# Design review: a nanobody against an Acetobacteraceae VRR-NUC domain-containing protein

Target sequence: MIAHTEDRLHQHIWNALQFILPAGAVPQSFENRQNGAREGARRKARGCLPGWPDLGIVWNERTYYIELKAPKGRLSPEQKVKHAELRAAGAKVGVCRSLDEVIDFLRSVGMPVRAEVMA

Starting nanobody: EVQLVESGGGLVQPGGSLTLSCAASGFTFSNYSMAWYRQAPGKKRELVAGVLTSGIVAYMDSVKGRFTISRDNAKNSVYLQMNSLRAEDTAVYYCAALISLGISTNKYYWGQGTLVTVSS

Here is the predicted structure of the unmutated complex.
Amino acid sequence: MIAHTEDRLHQHIWNALQFILPAGAVPQSFENRQNGAREGARRKARGCLPGWPDLGIVWNERTYYIELKAPKGRLSPEQKVKHAELRAAGAKVGVCRSLDEVIDFLRSVGMPVRAEVMA
Amino acid sequence: EVQLVESGGGLVQPGGSLTLSCAASGFTFSNYSMAWYRQAPGKKRELVAGVLTSGIVAYMDSVKGRFTISRDNAKNSVYLQMNSLRAEDTAVYYCAALISLGISTNKYYWGQGTLVTVSS
């Protein structure tokens, strides 16, 4: 009955991005789940590379990626390599475990996120 | 059946105030982010304000400081307090619920809208 923690986080963050991103931001969710060896091979043959982050945002000529993890989740070796490659190419890559961490990451790399807490 | 019913629209003078209400039914209200959108004639529908399940709110730049979104989960309702109204705020205002229960898909439920006219 416990839903997949990262899947629920992914949906929660995706929904929040609809409201908190600045004007002109273009978010995209990336589906990396495989449904068996045949589907995984088919996706790889089409260029769906392992380790790609869960979310991407393009805004103000910059590219941002967010890897979402459950509280105790660890990066896979493929994710570590891909994140390093993306950062070397100039993207901002964050690993986040909550909406607050997403907001903090995006602000820390210069995105004016529209989130506030009501008094 | 999901229903969102807006109320509180009307004619108001510039500088005036209105409170919009949206009563929701047919879903577990507290589990979904709620928003107000507006659409003026000849323009695209635009986000005015949103309130997330976490309690975080967001406003479009032109209404920040003038409008306040809130929700009452016990009453299955979302509100938009609009102060210091301007002619450019004239639009049909829609209540929306972001329903994204599937992977990689977003779905919105929309109300029928309530007209706000700001005119001298």
């Amino acid at each position: 009955m416990i839903a997949h923690t990262e899947d629920r986080l992914h949906q929660h963050i995706w929904n929040a991005l609809q409201f908190i991103l600045p004007a002109g931001a273009v978010p995209q969710s990336f589906e990396n789940r495989q449904n068996g060896a045949r589907e995984g091979a088919r996706r790889k043959a089409r260029g769906c590379l392992p380790g790609w982050p869960d979310l991407g945002i393009v805004w103000n000529e910059r590219t941002y990626y967010i890897e979402l993890k459950a509280p105790k989740g660890r990066l896979s070796p493929e994710q570590k390599v891909k994140h390093a490659e993306l950062r070397a190419a100039g993207a901002k890559v964050g690993v986040c475990r909550s909406l607050d961490e997403v907001i903090d990451f995006l602000r820390s790399v210069g995105m004016p996120v529209r989130a506030e807490v009501m008094a | 059946e999901v229903q969102l019913v807006e109320s509180g629209g009307g004619l108001v003078q510039p500088g005036g105030s209105l409170t919009l209400s949206c009563a929701a039914s047919g879903f577990t209200f507290s589990n979904y982010s709620m928003a107000w959108y507006r659409q003026a004639p000849g323009k695209k529908r635009e986000l005015v304000a949103g309130v997330l399940t976490s309690g975080i709110v967001a406003y479009m730049d032109s209404v920040k400081g003038r409008f306040t979104i809130s929700r009452d989960n016990a009453k299955n309702s979302v509100y938009l307090q609009m102060n210091s109204l301007r002619a450019e705020d004239t639009a049909v205002y829609y209540c929306a619920a972001l329903i994204s229960l599937g992977i990689s898909t977003n779905k919105y439920y929309w109300g029928q809208g309530t007209l706000v006219t700001v005119s001298s």

The site on this VRR-NUC domain-containing protein combines a helix carrying W14, N15, Q18 and F19 with a loop running from R114 to M118. In the starting design, binder residues S33, A35, L47, L52, A58 and L98 surround the target's F19. The binder's CDR2 lies along the loop, while its framework residues D61 and K64 form salt bridges with target R114 and E116, respectively.

All structures and binding effects described here are computed predictions, and none has been measured. Numbering is sequential along each chain and follows no antibody scheme. Each variant is compared with its parent sequence, the best design up to that point.

## CDR2 and the pocket around target F19

S33V+V57M+Y59K alters both parts of the interface. Binder S33 rests against target F19, V57 pairs its backbone with target E116 and touches M118, and Y59 grazes target R114 and E116. Once these mutations are made, the binder is predicted to grip more loosely than the parent sequence does. No reliable pose emerges, and the loss cannot be assigned to any one mutation.

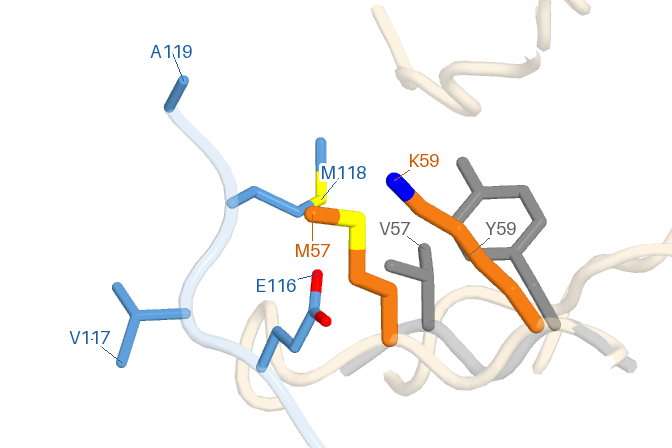
V57M and Y59K are shown near target E116 to A119, with old side chains in gray, new ones in orange and target residues in blue. Only one of the repeated predictions is pictured each time, with dashes for its possible hydrogen bonds; the text follows the consensus of the predictions, so the two can differ.

L98Y replaces a CDR3 leucine that lies against target N15, Q18 and F19. With L98Y, the binder is expected to bind about as tightly, so leucine stays. The tyrosine keeps those neighbours and hydrogen-bonds to target W14, while its backbone bonds to N15. These gains may be offset by losses elsewhere, since binder A58 leaves target F19 and binder N106 loses its bond to W14.

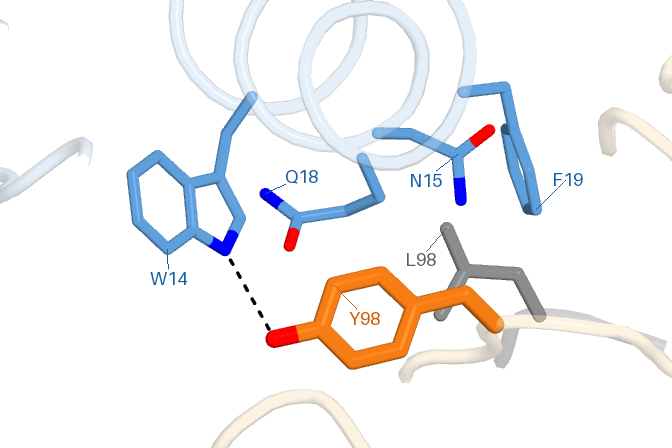
L98Y is shown with target W14, N15, Q18 and F19.

V57G removes the CDR2 side chain that sits against target E116 and M118. The V57G variant's predicted binding underperforms the parent sequence, and its placement on the target is uncertain. Glycine can still make backbone hydrogen bonds, but a β-branched valine probably helps hold the strand extended for pairing and also supplies a nonpolar surface.

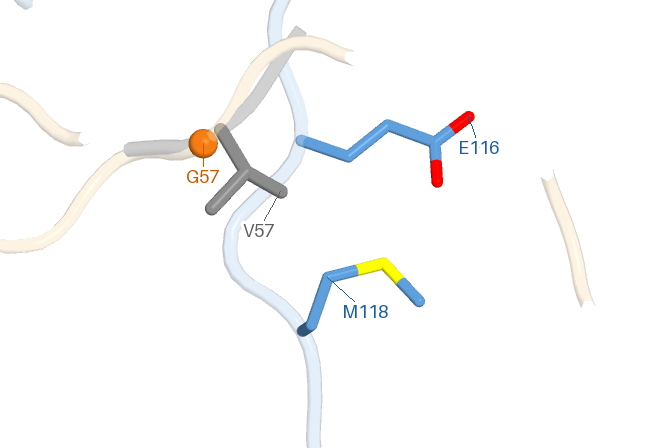
V57G is shown beside target E116 and M118.

L52V shortens a CDR2 side chain in contact with target A16 and F19. Once L52V is made, the modelled grip is about as tight as that of the parent sequence, which is retained. Valine reaches the same target residues, suggesting that this edge of the pocket tolerates a slightly smaller aliphatic group.

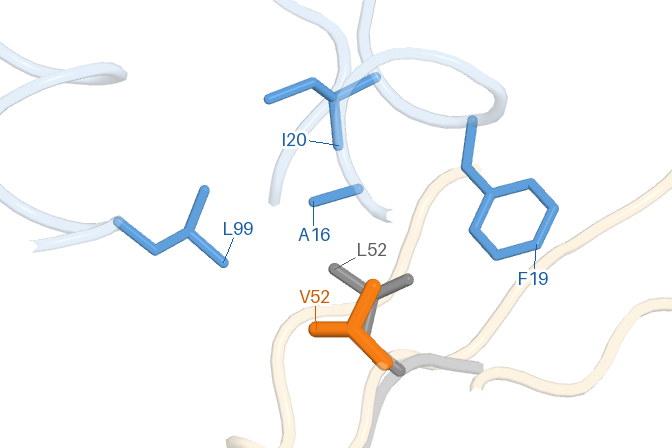
L52V is shown among target A16, F19, I20 and L99.

G50T adds a side chain where CDR2 only brushes target F19. With G50T, the binder is expected to bind less tightly. The variant has no dependable pose, but a plausible explanation is that glycine leaves room for the target's aromatic ring and threonine intrudes on it.

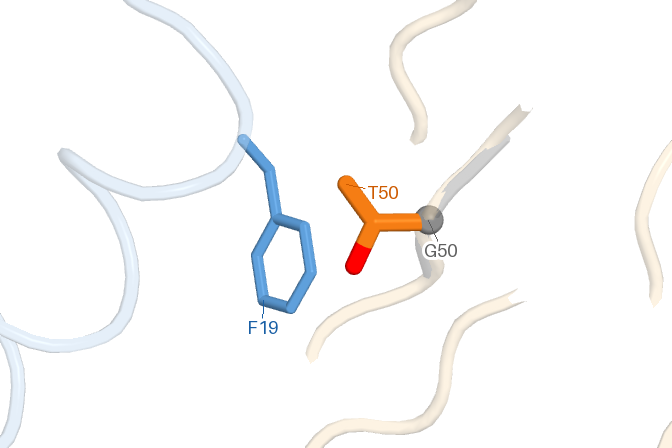
G50T is laid onto the parent's pose beside target F19.

A35F enlarges a CDR1 alanine that touches target F19. The A35F variant's computed binding falls below that of the parent sequence, and no clear binding geometry is found. The added ring probably competes for the space that the target's own phenylalanine occupies.

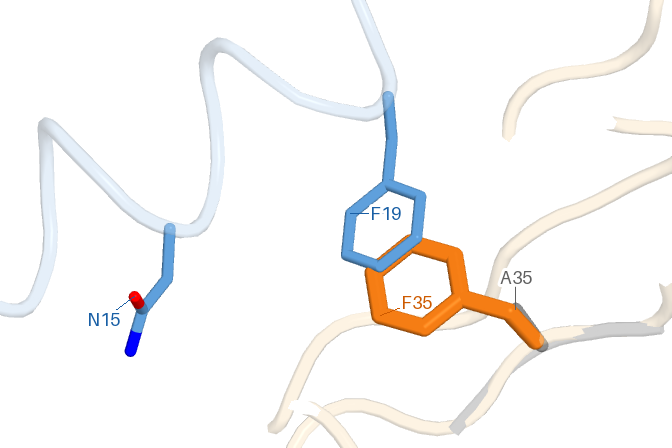
A35F is laid onto the parent's pose near target N15 and F19.

## CDR3, CDR2 and the target helix

Y59V+L98V+L101Y changes a CDR2 tyrosine that skims target R114 and E116, the leucine against target N15, Q18 and F19, and a CDR3 leucine with no lasting contact. Once these mutations are made, the binder is predicted to hold the target more loosely than the parent sequence does. The complex cannot be modelled with confidence, so contacts offer no explanation.

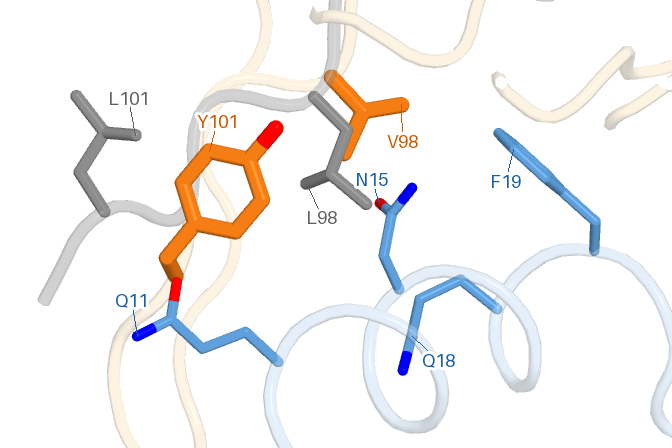
L98V and L101Y are shown with target Q11, N15, Q18 and F19.

Y59I+L101D+I103D again replaces the lightly engaged Y59 and the unengaged L101, along with binder I103, which leans on target R33. With these mutations, the binder is expected to bind less tightly. Aspartate might seem a natural partner for arginine, but there is no trustworthy pose to support such a pairing. Lost nonpolar contact, added charge or the change at 59 could each be responsible.

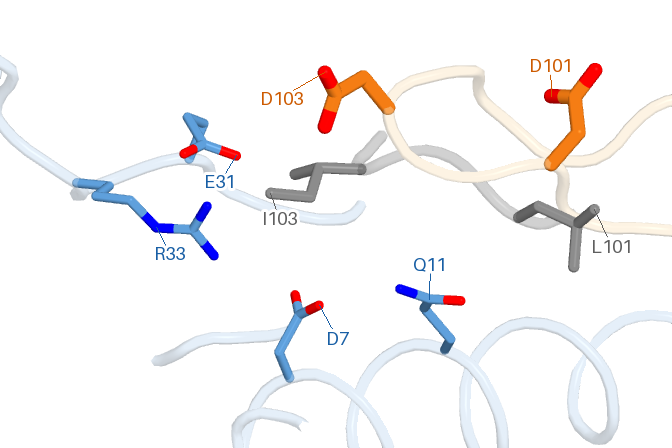
I103D and L101D are laid onto the parent's pose near target D7, Q11, E31 and R33.

A58S+L98V+I99A changes binder A58 and L98, which both border target F19, and I99, which has no steady partner. The variant's predicted binding outperforms the parent sequence, and it becomes the new parent. S58 stays against F19 and hydrogen-bonds to the target backbone at F19 and R114, while V98 also keeps contact with F19. A99 remains unengaged, binder I103 gains contact with target H10, and binder N106 loses its bond to target W14. A small hydroxyl bridging helix and loop is an attractive explanation, although no variant isolates it.

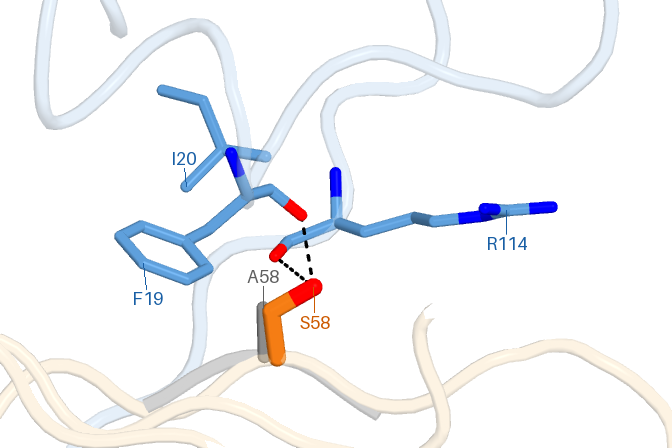
A58S is shown with target F19, I20 and R114.

N106V replaces a CDR3 asparagine that now only grazes target W14, N15 and Q18. Once N106V is made, the binder is predicted to grip far more tightly than the parent sequence does, and the mutation is carried forward. Valine settles against target Q18, and binder S100 gains a hydrogen bond to target N15. The compact nonpolar side chain probably seats CDR3 better than an amide with no firm partner.

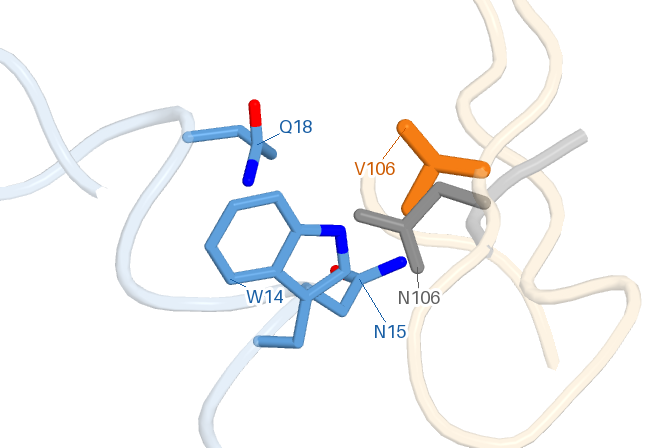
N106V is shown beside target W14, N15 and Q18.

S100I replaces the serine that hydrogen-bonds to target N15. With S100I, the binder is expected to bind much less tightly. Isoleucine still touches N15 but makes no hydrogen bond, and the parent's backbone bond from binder V98 to N15 also disappears. The target's amide appears to need polar partners, for which nonpolar bulk is a poor substitute.

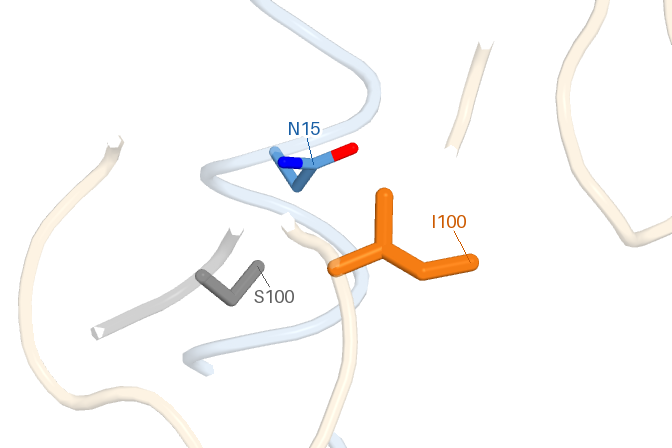
S100I is shown at target N15, with the parent binder laid onto the variant's pose.

V98Q changes a valine whose side chain meets target F19 and whose backbone bonds to N15. The V98Q variant's modelled binding underperforms the parent sequence. Glutamine touches both residues and bonds to the N15 backbone, but binder S33 and S100 lose their bonds to N15, and binder S104 loses its backbone bond to target W14. The longer polar side chain seems to disrupt more than it adds.

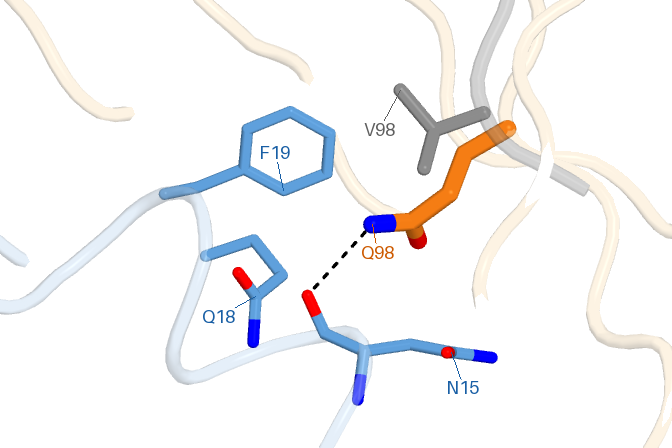
V98Q is shown with target N15, Q18 and F19.

G50R+I103Y+V106T alters the glycine beside target F19, the isoleucine against target D7 and H10, and the valine against target Q18. Once these mutations are made, the predicted grip is far looser than that of the parent sequence, with no well-defined pose. Arginine crowding the F19 pocket would agree with G50T, though the other mutations may contribute.

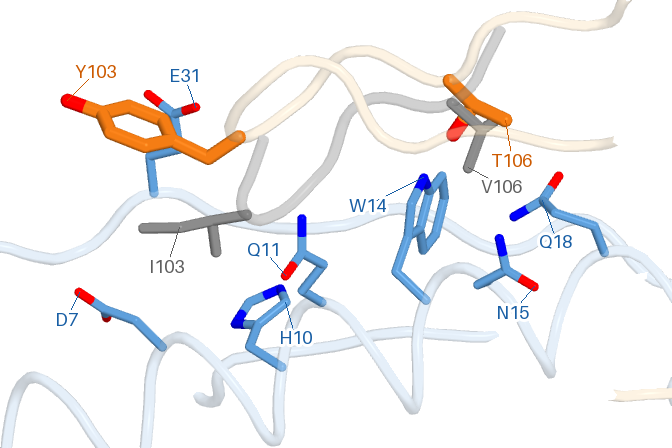
I103Y and V106T are laid onto the parent's pose near target D7, H10, W14 and Q18.

A99I+T105D+V106N restores two starting residues and adds an acid. In the parent, A99 and T105 lightly touch target N15 and W14, respectively, and V106 meets Q18. With these mutations, the binder is expected to bind far less tightly. Neither I99 nor D105 holds a steady contact, N106 only skims target W14, and binder V98 and S100 lose their bonds to N15. Undoing N106V is a likely cause, but it is not isolated here.

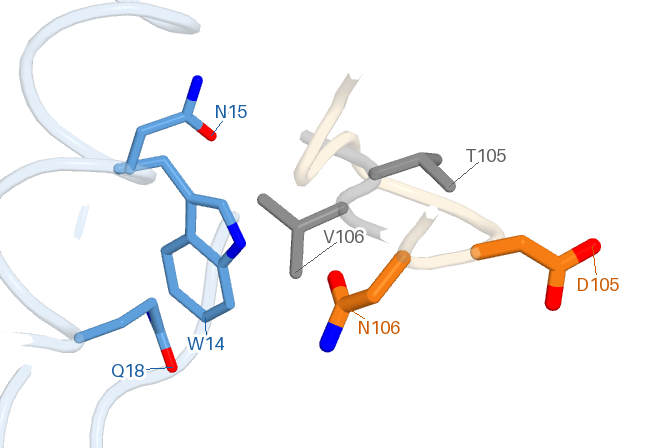
V106N and T105D are shown near target W14, N15 and Q18.

V106F puts an aromatic ring in place of the valine against target Q18. The V106F variant's computed binding falls far short of the parent sequence. The ring lies against target W14 and N15 instead. Binder V98 and S100 lose their bonds to N15, and binder S58 loses its bond to the target's R114 backbone. Hydrophobicity alone seems insufficient, as the extra bulk probably displaces the binder.

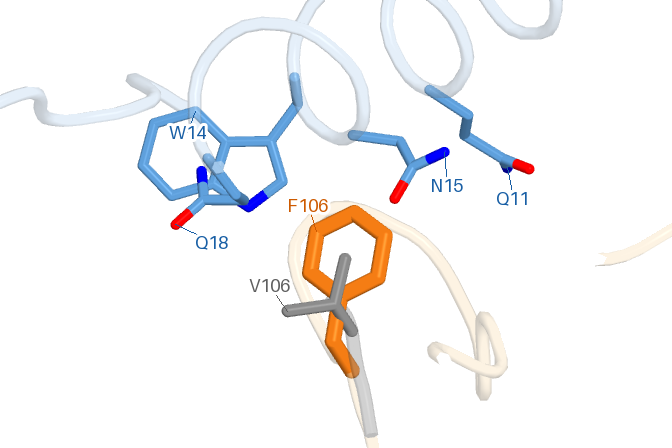
V106F is shown with target Q11, W14, N15 and Q18.

V106P exchanges the same Q18-facing valine for a residue of similar size. Once V106P is made, the binder is predicted to grip much more loosely than the parent sequence does. Proline touches target W14 and Q18, yet binder S33 and V98 lose their bonds to N15. Reaching Q18 is therefore unlikely to be valine's whole contribution, and proline's constrained backbone may distort CDR3.

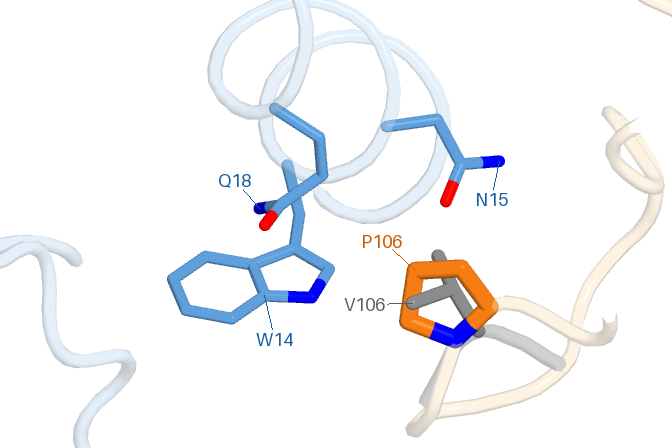
V106P is shown beside target W14, N15 and Q18.

## The CDR2 and CDR3 edges of the interface

I56R introduces a charge at a CDR2 position that rests on target L99 and A115. With I56R, the binder is expected to bind less tightly. Arginine forms a salt bridge with target D100 and touches target I103, but the original nonpolar contacts go, as does binder Y59's contact with target E116. The salt bridge apparently does not repay the loss of a close hydrophobic fit.

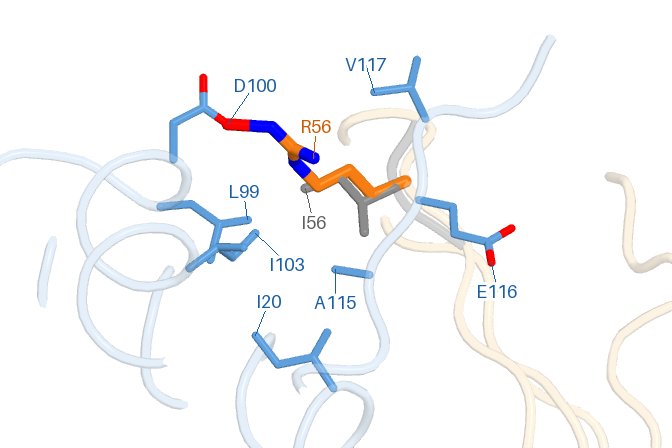
I56R is shown among target L99, D100, I103, A115 and E116.

S104G+V106N+Y108F changes a serine that bonds to target E31 and, through its backbone, to W14, together with the valine on target Q18 and a tyrosine that grazes it. The variant's predicted binding greatly underperforms the parent sequence. The binder adopts a different pose, with G104 faintly touching target A23 and G24, N106 brushing target R114, and F108 lying against that arginine. CDR3 has probably lost its hold on the helix, though the individual effects cannot be separated.

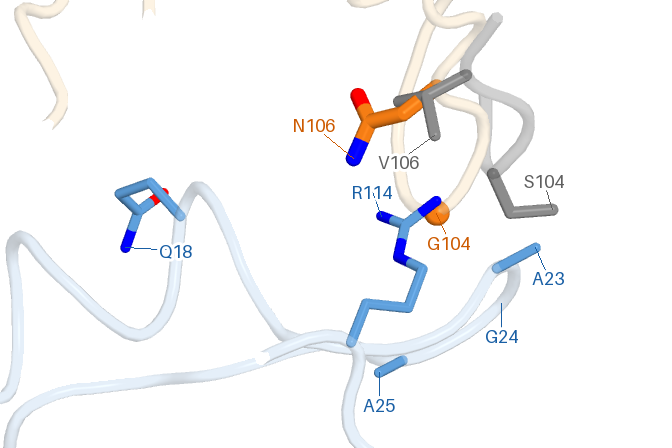
S104G and V106N are shown with target Q18, A23, G24 and R114, with the parent binder laid onto the variant's pose.

G55Y+S104V+Y108S changes a CDR2 glycine whose backbone pairs with target M118, the serine bonded to target W14 and E31, and the tyrosine near target Q18. Once these mutations are made, the modelled grip is looser than that of the parent sequence. Y55 keeps the backbone pairing and adds contact with M118, but V104 and S108 have no stable partners. The bonds from binder S58 to target R114 and from binder V98 to target N15 disappear, and binder I103 leaves target H10. These losses may outweigh any benefit at position 55.

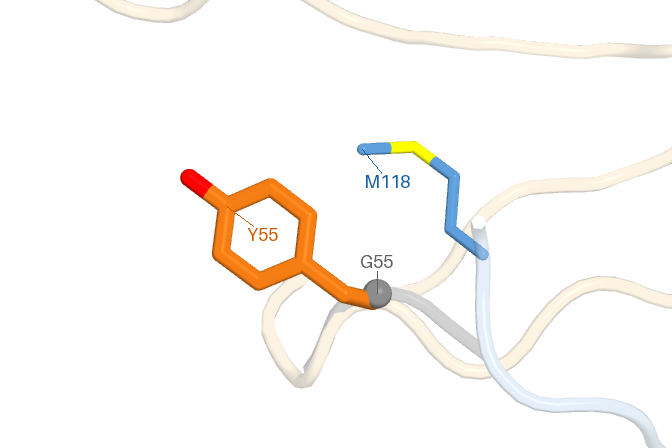
G55Y is shown beside target M118.

## The interface as a whole

The best design overall is A58S+L98V+I99A+N106V. It is predicted to bind far better than the starting nanobody, and its interface is modelled with moderate confidence.

Final nanobody: EVQLVESGGGLVQPGGSLTLSCAASGFTFSNYSMAWYRQAPGKKRELVAGVLTSGIVSYMDSVKGRFTISRDNAKNSVYLQMNSLRAEDTAVYYCAAVASLGISTVKYYWGQGTLVTVSS

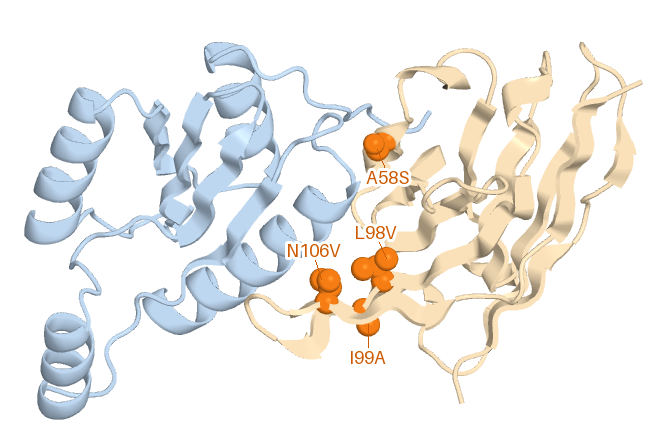
The final complex is shown with the target in pale blue, the binder in pale orange and the side chains that differ from the start as orange spheres.

The predictions favor a binder that encloses target F19 without crowding it. That means small residues at binder positions 35 and 50, leucine or valine at 52, and a largely nonpolar side chain at 98, where tyrosine matches leucine but glutamine trails valine. Serine at 58 links the target's helix and loop, although its benefit is seen only alongside L98V and I99A.

Along the target loop, the favored binder pairs its backbone through positions 55 and 57 and keeps the branched nonpolar I56 and V57, avoiding arginine at 56 and glycine at 57. The salt bridges from binder D61 and K64 persist, but their importance is untested.

On the helix, the strongest predicted preferences are valine at binder position 106, against target Q18, and serine at 100, bonded to target N15. Binder S33 and the V98 backbone also engage N15, while binder S104 holds target W14 and E31. The predictions disfavor isoleucine at 100 and asparagine, phenylalanine or proline at 106, and more generally any new contact that costs the hydrogen bonds around target N15.